# A helical minibinder on a glutamine amidotransferase domain

The binder covers a largely hydrophobic surface of a glutamine amidotransferase domain-containing protein from Pseudomonadota. This surface combines a helix near each end of the target sequence with a stretch of strand and neighbouring loops. All structures and outcomes described here come from computation, and none from measurement.

Target sequence: MGICLGAQLIATTLGGEVYQGHVKEIGWSRLTITSQGLASPLKHLEHVHVLHWHGDTFDLPESSKRLAGSIYYPNQAFAVGLNILALQFHVEVDPKSLERWLIGHATELNQAKIDILKLRQENVLYGQALLDKAKLLLRDWLNQLIPV

Starting binder, 85 residues: SNALVVLQLVQIVIFFPGREGRSLIQKIFRAVRRLRDRRLRRRLMKLAEKLAKNADDDEASEEIAREMFEVLKDFLREERRRRHQ

Predicted structure:
């Protein structure tokens, strides 16, 4: 399922805990980006909506810098040095990917009472801008990687 | 360490099914070559080559990237389990 699972895996691997959050966060919204987030490749996401799709959240690894939160959860992105950038939200959402997610997760969406039409509409409104900014984020992150 | 390279690969591979992911092929090969675990390196090299051959097929490349992610995930889980036993 993309970046969201990656962030939890990275957090767990680095000593953070993953646990069930108090609400399922599914939908399009803007991030609350920290000052350290604005000094990172995440700056490209300052003015776009991202797609949230998670019920679990995590504690930050001890050596990490918090880069962004959401309305519901303060830990949505973190960095460890220049090589690790972990994102709990989705930035690679195109119409084909969204349709596969909607079909594969229909029961989850219905149980959470998510408005599927709204998700589709908001992907049309916000998705391309997100994809364009995600390219810049990825470019900057890849350019800052150092050999490990 | 293998773990840091694996985490780098996780992040790169997550982006691969996306619109610009195909430009990441060289980065994937470079990262896989830095792995010190020969068995893991061999497995991921095969998948990276397969991904490169199928880069223009969205469905095939997505499935191959998903397989790479699962291999990386299993390695990290096994590494964590060994540290906590």
């Amino acid at each position: 399922m993309g970046i969201c699972l990656g962030a939890q895996l990275i957090a767990t691997t680095l000593g953070g805990e993953v646990y069930q959050g108090h609400v399922k966060e599914i939908g399009w919204s803007r991030l609350t980006i920290t000052s350290q987030g604005l000094a990172s490749p995440l700056k490209h996401l300052e003015h776009v909506h991202v797609l949230h799709w998670h019920g679990d959240t995590f504690d930050l690894p001890e050596s990490s810098k918090r880069l962004a939160g959401s309305i519901y959860y303060p830990n949505q992105a973190f960095a460890v040095g220049l090589n690790i950038l972990a994102l709990q939200f989705h930035v690679e959402v195109d119409p084909k990917s969204l349709e596969r997610w909607l079909i594969g997760h229909a029961t989850e969406l219905n149980q959470a009472k998510i408005d599927i039409l709204k998700l589709r509409q908001e992907n049309v409104l916000y998705g391309q801008a997100l994809l364009d900014k995600a390219k810049l984020l990825l470019r900057d992150w890849l350019n800052q990687l150092i050999p490990v | 360490s293998n773990a840091l390279v694996v985490l780098q690969l996780v992040q790169i591979v997550i982006f691969f099914p996306g619109r610009e992911g195909r430009s990441l092929i060289q980065k994937i090969f470079r990262a896989v070559r830095r792995l010190r675990d020969r068995r893991l390196r061999r497995r991921l090299m095969k998948l990276a080559e397969k991904l490169a051959k199928n880069a223009d097929d969205d469905e095939a490349s997505e499935e191959i990237a998903r397989e790479m992610f699962e291999v990386l995930k299993d390695f990290l889980r096994e590494e964590r389990r060994r540290r906590h036993q």

At the outset, the binder's first helix lays Leu7, Gln11, Ile12, Ile14 and Phe15 across this surface, flanked by its second and fourth helices. Each variant is made from and compared with the reference, the best design up to that point.

## The first helix and its flanks

Q11H/F15L/R83F gives a large predicted loss. In the reference, binder Gln11 hydrogen-bonds to the backbone of target Asn83 and Leu85, Phe15 lies against target Ile3, Val91 and Leu138, and Arg83 only grazes target Thr13. The variant cannot be placed reliably. Histidine may miss the backbone bonds and leucine may underfill the hydrophobic patch, but these effects cannot be separated.

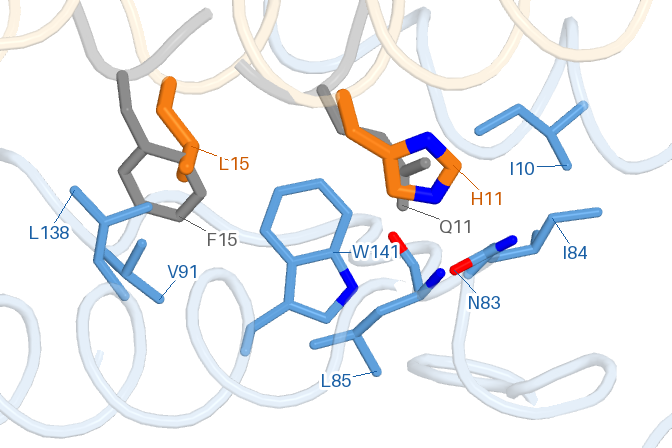
Q11H and F15L near target Asn83, Leu85, Leu138 and Trp141, with old side chains gray, new ones orange and target residues blue. Here and below, any dashes link polar atoms that lie close in one sampled model; the text goes by what most predictions agree on, which may be fewer bonds.

L24M/E62Q/L76F is far less likely to bind, by the model. All the substitutions fall on the flanking helices, where binder Leu24 meets target Leu142, Glu62 forms a salt bridge with target Arg100, and Leu76 rests on target Leu9. Glutamine removes a charge and the other substitutions reshape nonpolar contacts, but without a dependable pose the cause stays open.

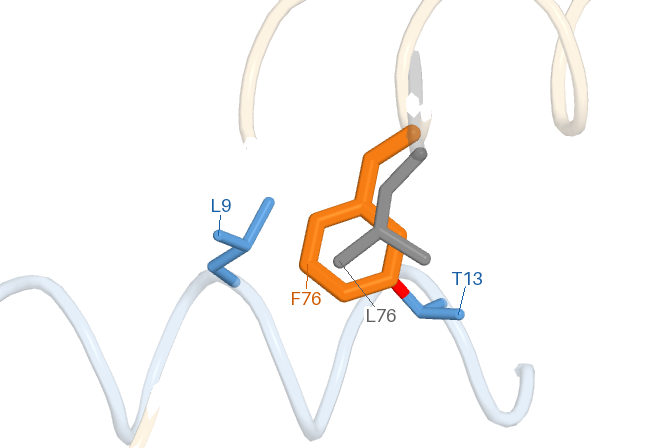
L76F beside target Leu9 and Thr13, with the variant laid onto the reference pose.

L4Y/L7Q/R80N is predicted to destabilize the complex severely, and its placement is uncertain. Binder Leu4 has no steady partner in the reference and Arg80 only brushes target Thr12, whereas Leu7 nestles among target Ile10, Thr13 and Leu14. Putting a polar amide into that mostly nonpolar site is a plausible cost.

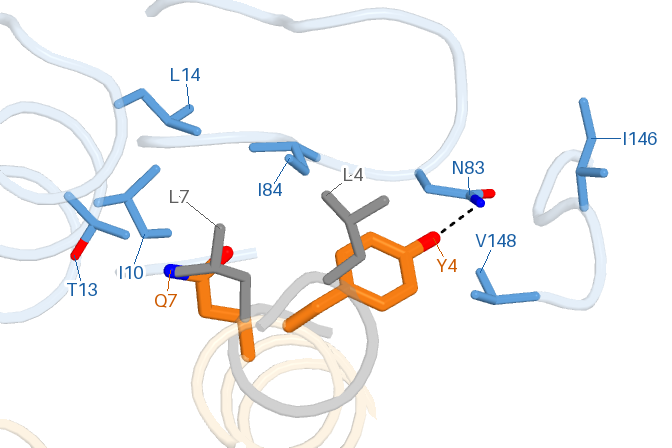
L7Q and L4Y with target Ile10, Thr13, Leu14, Ile84 and Val148.

With E20N/E62P the result is a predicted loss, so the starting design remains the reference. The substitutions remove the charges that pair binder Glu20 with target Lys135 and binder Glu62 with target Arg100. Proline may also distort the fourth helix, although no trustworthy pose emerges to show the consequences.

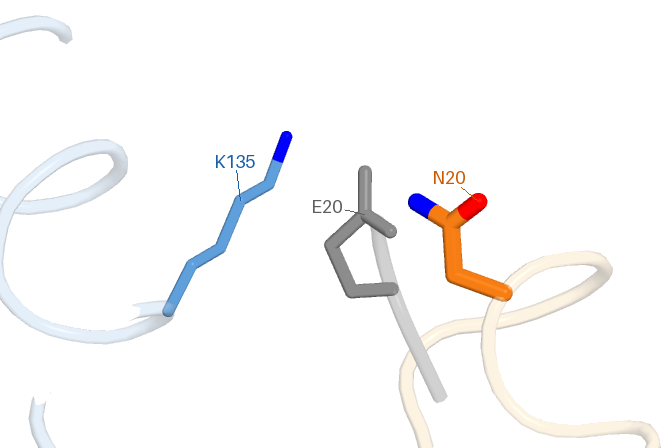
E20N beside target Lys135.

## The strand and the patch around target Trp141

Q11N/G18M/R34S gives a large predicted gain and becomes the reference. The shorter Asn11 keeps the hydrogen bond to the backbone of target Leu85 and the contact with Trp141, while giving up the bond to Asn83. Binder Gly18 scarcely reaches target Glu92, but Met18 spreads over target Val91, Glu92, Ala134 and Leu138. Ser34 lacks the contact that Arg34 makes with target Pro147.

Elsewhere, binder Val10 settles onto target Leu9 and Ile10, Ile14 reaches target Gly6, and the Glu62 salt bridge disappears. Methionine probably covers vacant hydrophobic surface, and asparagine may let the helix sit closer, but neither substitution is tested alone.

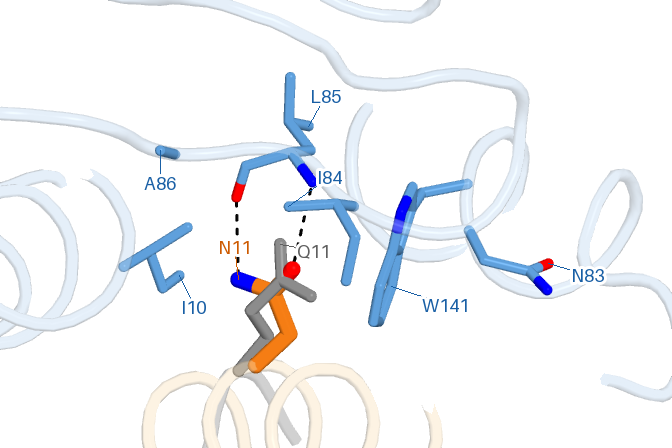
Q11N with target Ile10, Asn83, Ile84, Leu85 and Trp141.

N11T/R66W is, by the model, much less likely to bind than this new reference, and it has no reliable pose. Threonine, short and branched, may be unable to reach the backbone of target Leu85 as both asparagine and glutamine do. Binder Arg66 only skims target Met1, though a bulky tryptophan there could also interfere.

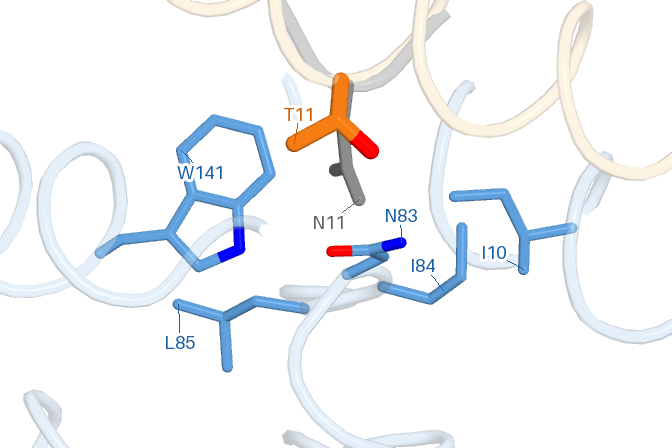
N11T near target Ile10, Leu85 and Trp141, with the variant superimposed on the reference pose.

F15W/R66Y brings a large predicted loss. Binder Phe15 now sits among target Ile3, Leu85, Leu87, Leu138 and Trp141. Tryptophan keeps most of these partners, exchanging Leu85 for Val91 and Leu137, while binder Tyr66 finds no steady partner. The larger ring may fit less well beside the strand, but the contacts alone do not explain so large a change.

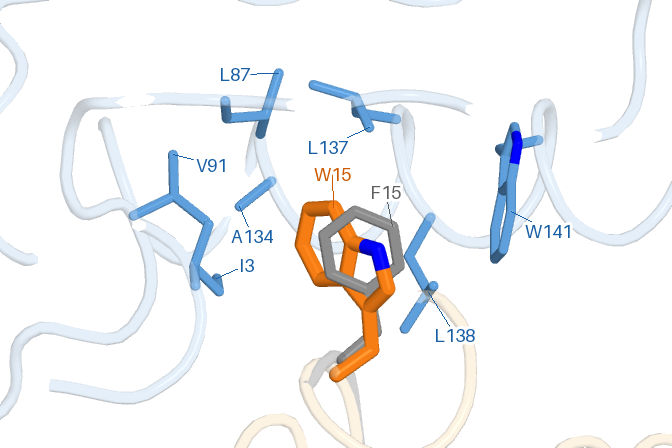
F15W among target Ile3, Leu87, Val91, Leu137, Leu138 and Trp141.

F15I/R83K is predicted to destabilize the complex strongly. Ile15 touches target Leu138, Trp141 and Leu142 but no longer reaches Ile3, Leu85 or Leu87, and neither residue at binder position 83 engages the target steadily. Binder Leu7 and Met18 gain contacts, while Val10, Ile14 and Pro17 lose some. Isoleucine seems too short to span from helix to strand as the phenyl ring does.

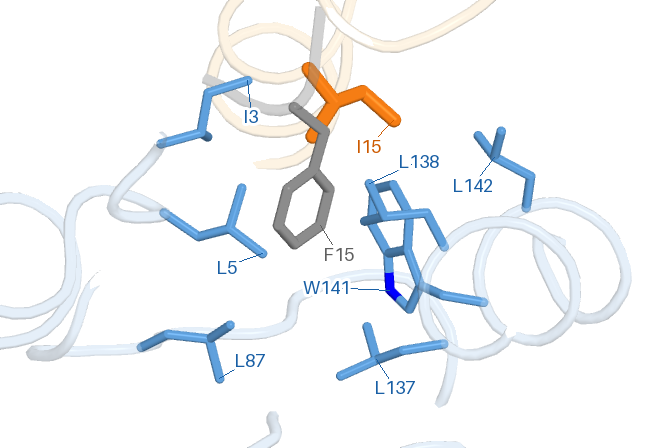
F15I with target Ile3, Leu87, Leu138, Trp141 and Leu142.

## Along the target's N-terminal helix

For P17A/F69I, the predicted loss is large. Binder position 17 trades target Glu92 for Ile3, and position 69 leaves target Leu9, also for Ile3. Binder Val10 parts from target Ile10, Met18 from target Leu138, and Glu20 from its salt bridge with target Lys135. Such scattered changes suggest that the proline, the aromatic ring or both help to seat the binder.

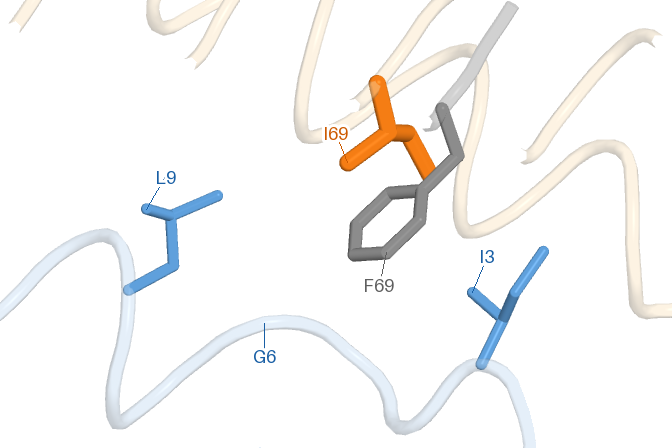
F69I near target Ile3, Gly6 and Leu9.

L7Y/I12V/K27Y makes binding far less likely, by the model. Tyr7 retains target Ile10 and Leu14, adds Ile84 and hydrogen-bonds to Thr13. Val12 stays on target Trp141, and Tyr27 moves from target Leu142 to Leu145. The binder's Glu62 salt bridge returns and its Arg80 meets target Thr12 and Thr13, but Val10 loses target Leu9 and Met18 loses target Val91. The added polar contacts may be poor compensation for disturbed hydrophobic packing.

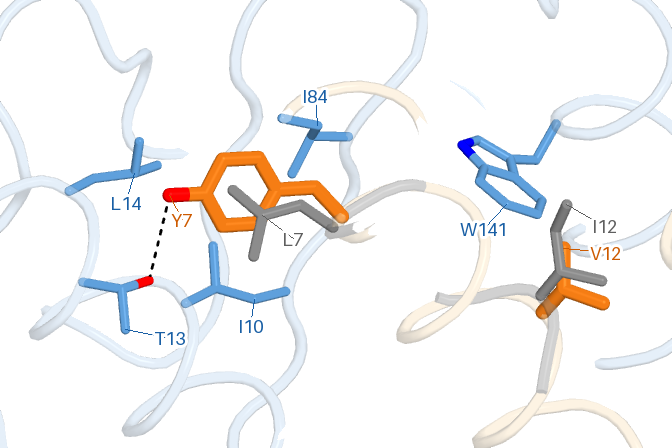
L7Y and I12V with target Ile10, Thr13, Leu14, Ile84 and Trp141.

V5I/L7A/F15I produces a large predicted loss. Ile5 lacks the contact of Val5 with target Val148, and Ala7 exchanges target Thr13 for Ile84. Ile15 keeps target Leu138 and Trp141 and adds Leu5, but again abandons Ile3, Leu85 and Leu87. Despite new peripheral contacts, the binder's Glu20 salt bridge also breaks. Smaller side chains at positions 7 and 15 probably leave the interface underfilled.

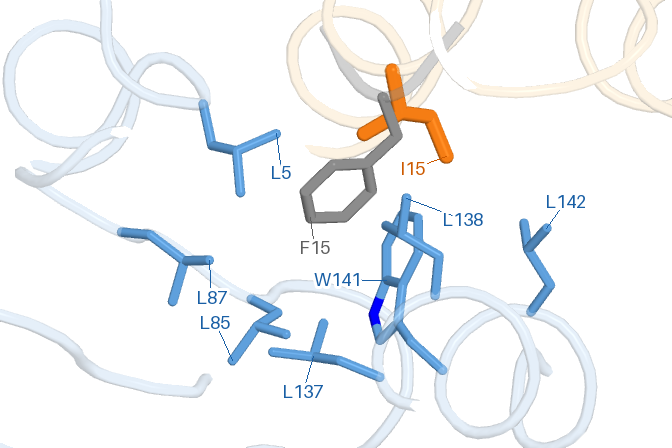
F15I with target Leu5, Leu85, Leu87, Leu138 and Trp141.

## The rim and the adjoining core

S23A/K73Q is predicted to destabilize the complex. Little changes locally: Ala23 grazes target Leu142 as serine does, and Gln73 rests on target Leu9 as lysine does. The salt bridge from binder Glu20 to target Lys135 is lost, which may contribute, although the contacts do not show how either substitution breaks it.

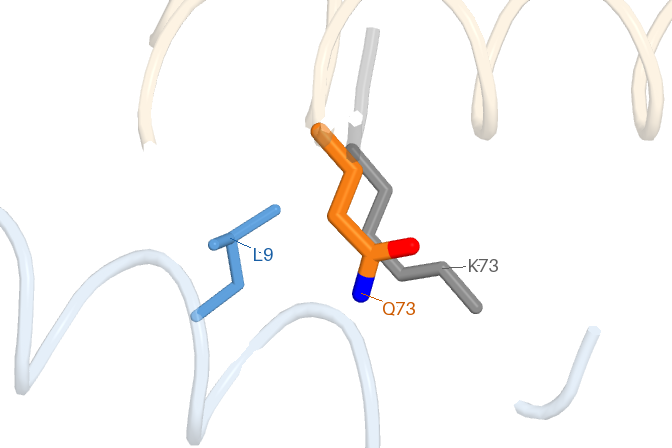
K73Q beside target Leu9.

Q8M/K27M leaves predicted binding essentially unchanged and is not carried forward. Met8 leans on target Asn83, where Gln8 makes only glancing contacts, and Met27 meets target Leu145 in place of Leu142. Both positions appear to accept a flexible nonpolar side chain, unless opposing effects cancel.

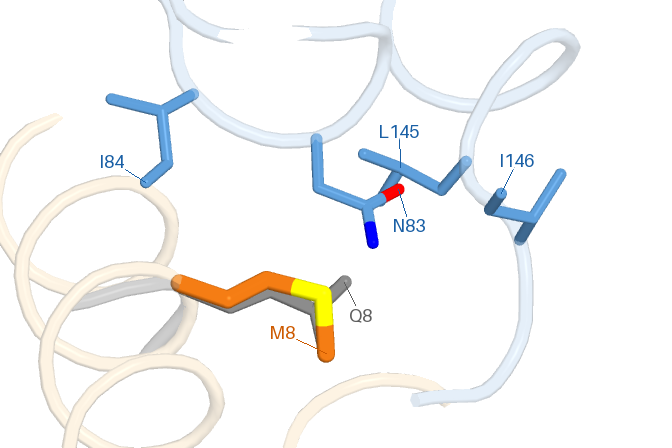
Q8M near target Asn83, Ile84, Leu145 and Ile146.

I14T/F15I/L76F gives a large predicted loss, and the binder shifts on the target. Thr14 replaces packing against target Ile3 and Gly6 with a hydrogen bond to the backbone of Met1. Ile15 picks up target Met1 but loses Leu85 and Leu87, while Phe76 adds target Thr13 to Leu9. Binder Ile12 also leaves target Trp141. Every Ile15 variant thus gives up this position's strand contacts, which suggests that they matter.

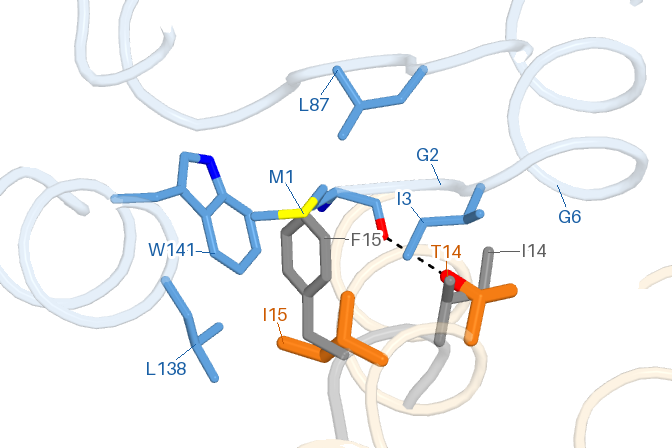
F15I and I14T with target Met1, Ile3, Gly6, Leu87 and Trp141.

L7A/L76F is less likely to bind, by the model. Ala7 holds only target Leu14, releasing Ile10 and Thr13, while Phe76 extends from target Leu9 onto Thr12 and Thr13. Binder Val6, Gln8 and Asn11 gain contacts, but Pro17 leaves target Glu92 and the Glu20 salt bridge breaks. Extra bulk on the fourth helix apparently does not replace leucine on the first.

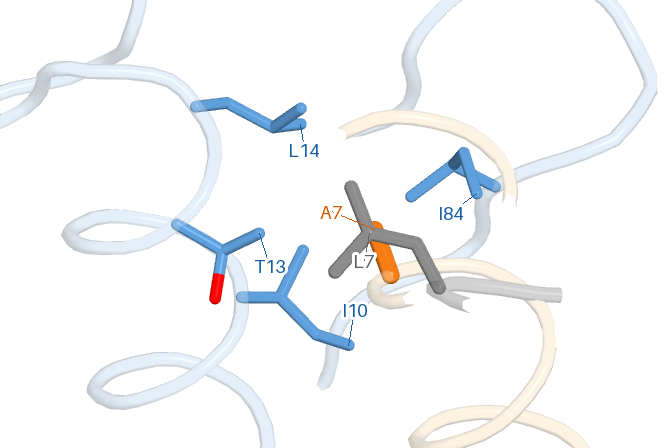
L7A with target Ile10, Thr13, Leu14 and Ile84.

L24T/R80K is predicted to stabilize the complex and becomes the reference. Both positions lose contact: Thr24 only brushes target Leu138 and Leu142, against which Leu24 packs, and Lys80 lacks the hydrogen bond from Arg80 to target Thr12. Elsewhere, binder Asn11 gains target Ile10, Ile12 gains target Leu145, and Lys27 hydrogen-bonds to the backbone of target Leu142, while Met18 releases target Glu92. The smaller residue at position 24 may let its neighbours approach more closely, but the benefit could come from either substitution.

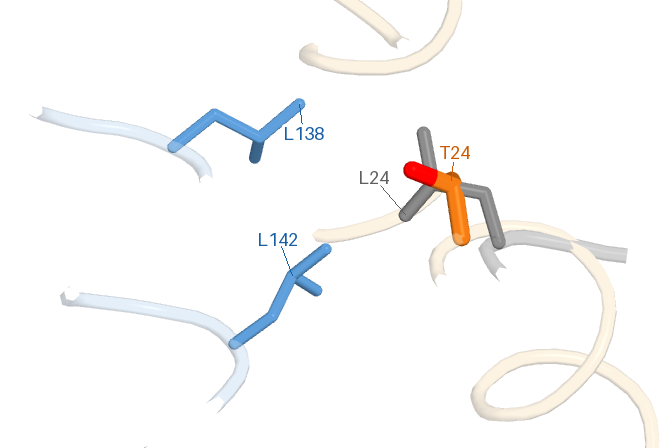
L24T beside target Leu138 and Leu142.

## The interface as a whole

The best design overall carries Q11N/G18M/L24T/R34S/R80K. It shows a large predicted gain over the start, and its interface is modelled with confidence.

Final binder: SNALVVLQLVNIVIFFPMREGRSTIQKIFRAVRSLRDRRLRRRLMKLAEKLAKNADDDEASEEIAREMFEVLKDFLREEKRRRHQ

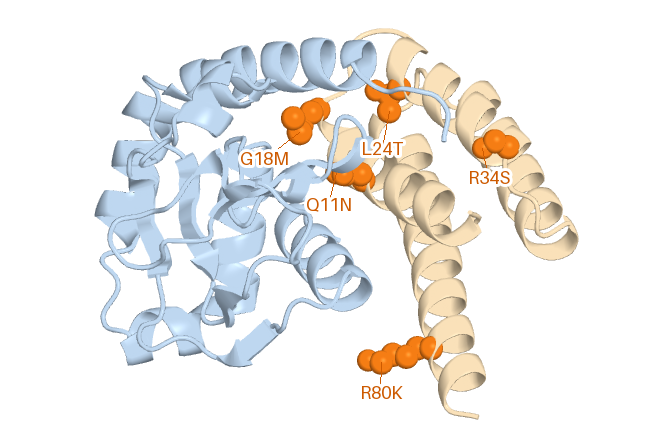
The whole final complex, with the target pale blue, the binder pale orange and side chains that differ from the start as orange spheres.

Because substitutions always come in groups, preferences at single positions are inferences. The predictions favor a first helix that covers the hydrophobic surface with closely fitted side chains: leucine at 7 against target Ile10, Thr13 and Leu14, phenylalanine at 15 reaching from target Leu85 and Leu87 to Leu138 and Trp141, and methionine at 18 over target Val91, Ala134 and Leu138. Binder Val10, Ile12 and Ile14 complete this face, and an amide at 11, asparagine in the best design, bonds to the backbone of target Leu85.

Around this core, they favor binder Glu20 paired with target Lys135, binder Phe69, Lys73 and Leu76 around target Leu9, and possibly a small residue at 24. The binder's Glu62 salt bridge and its arginine contacts at 34 and 80 appear dispensable. The predictions disfavor variants with aliphatic residues or tryptophan at 15, histidine or threonine at 11, alanine, glutamine or tyrosine at 7, or phenylalanine at 76, as well as those that gain rim contacts at the expense of central packing.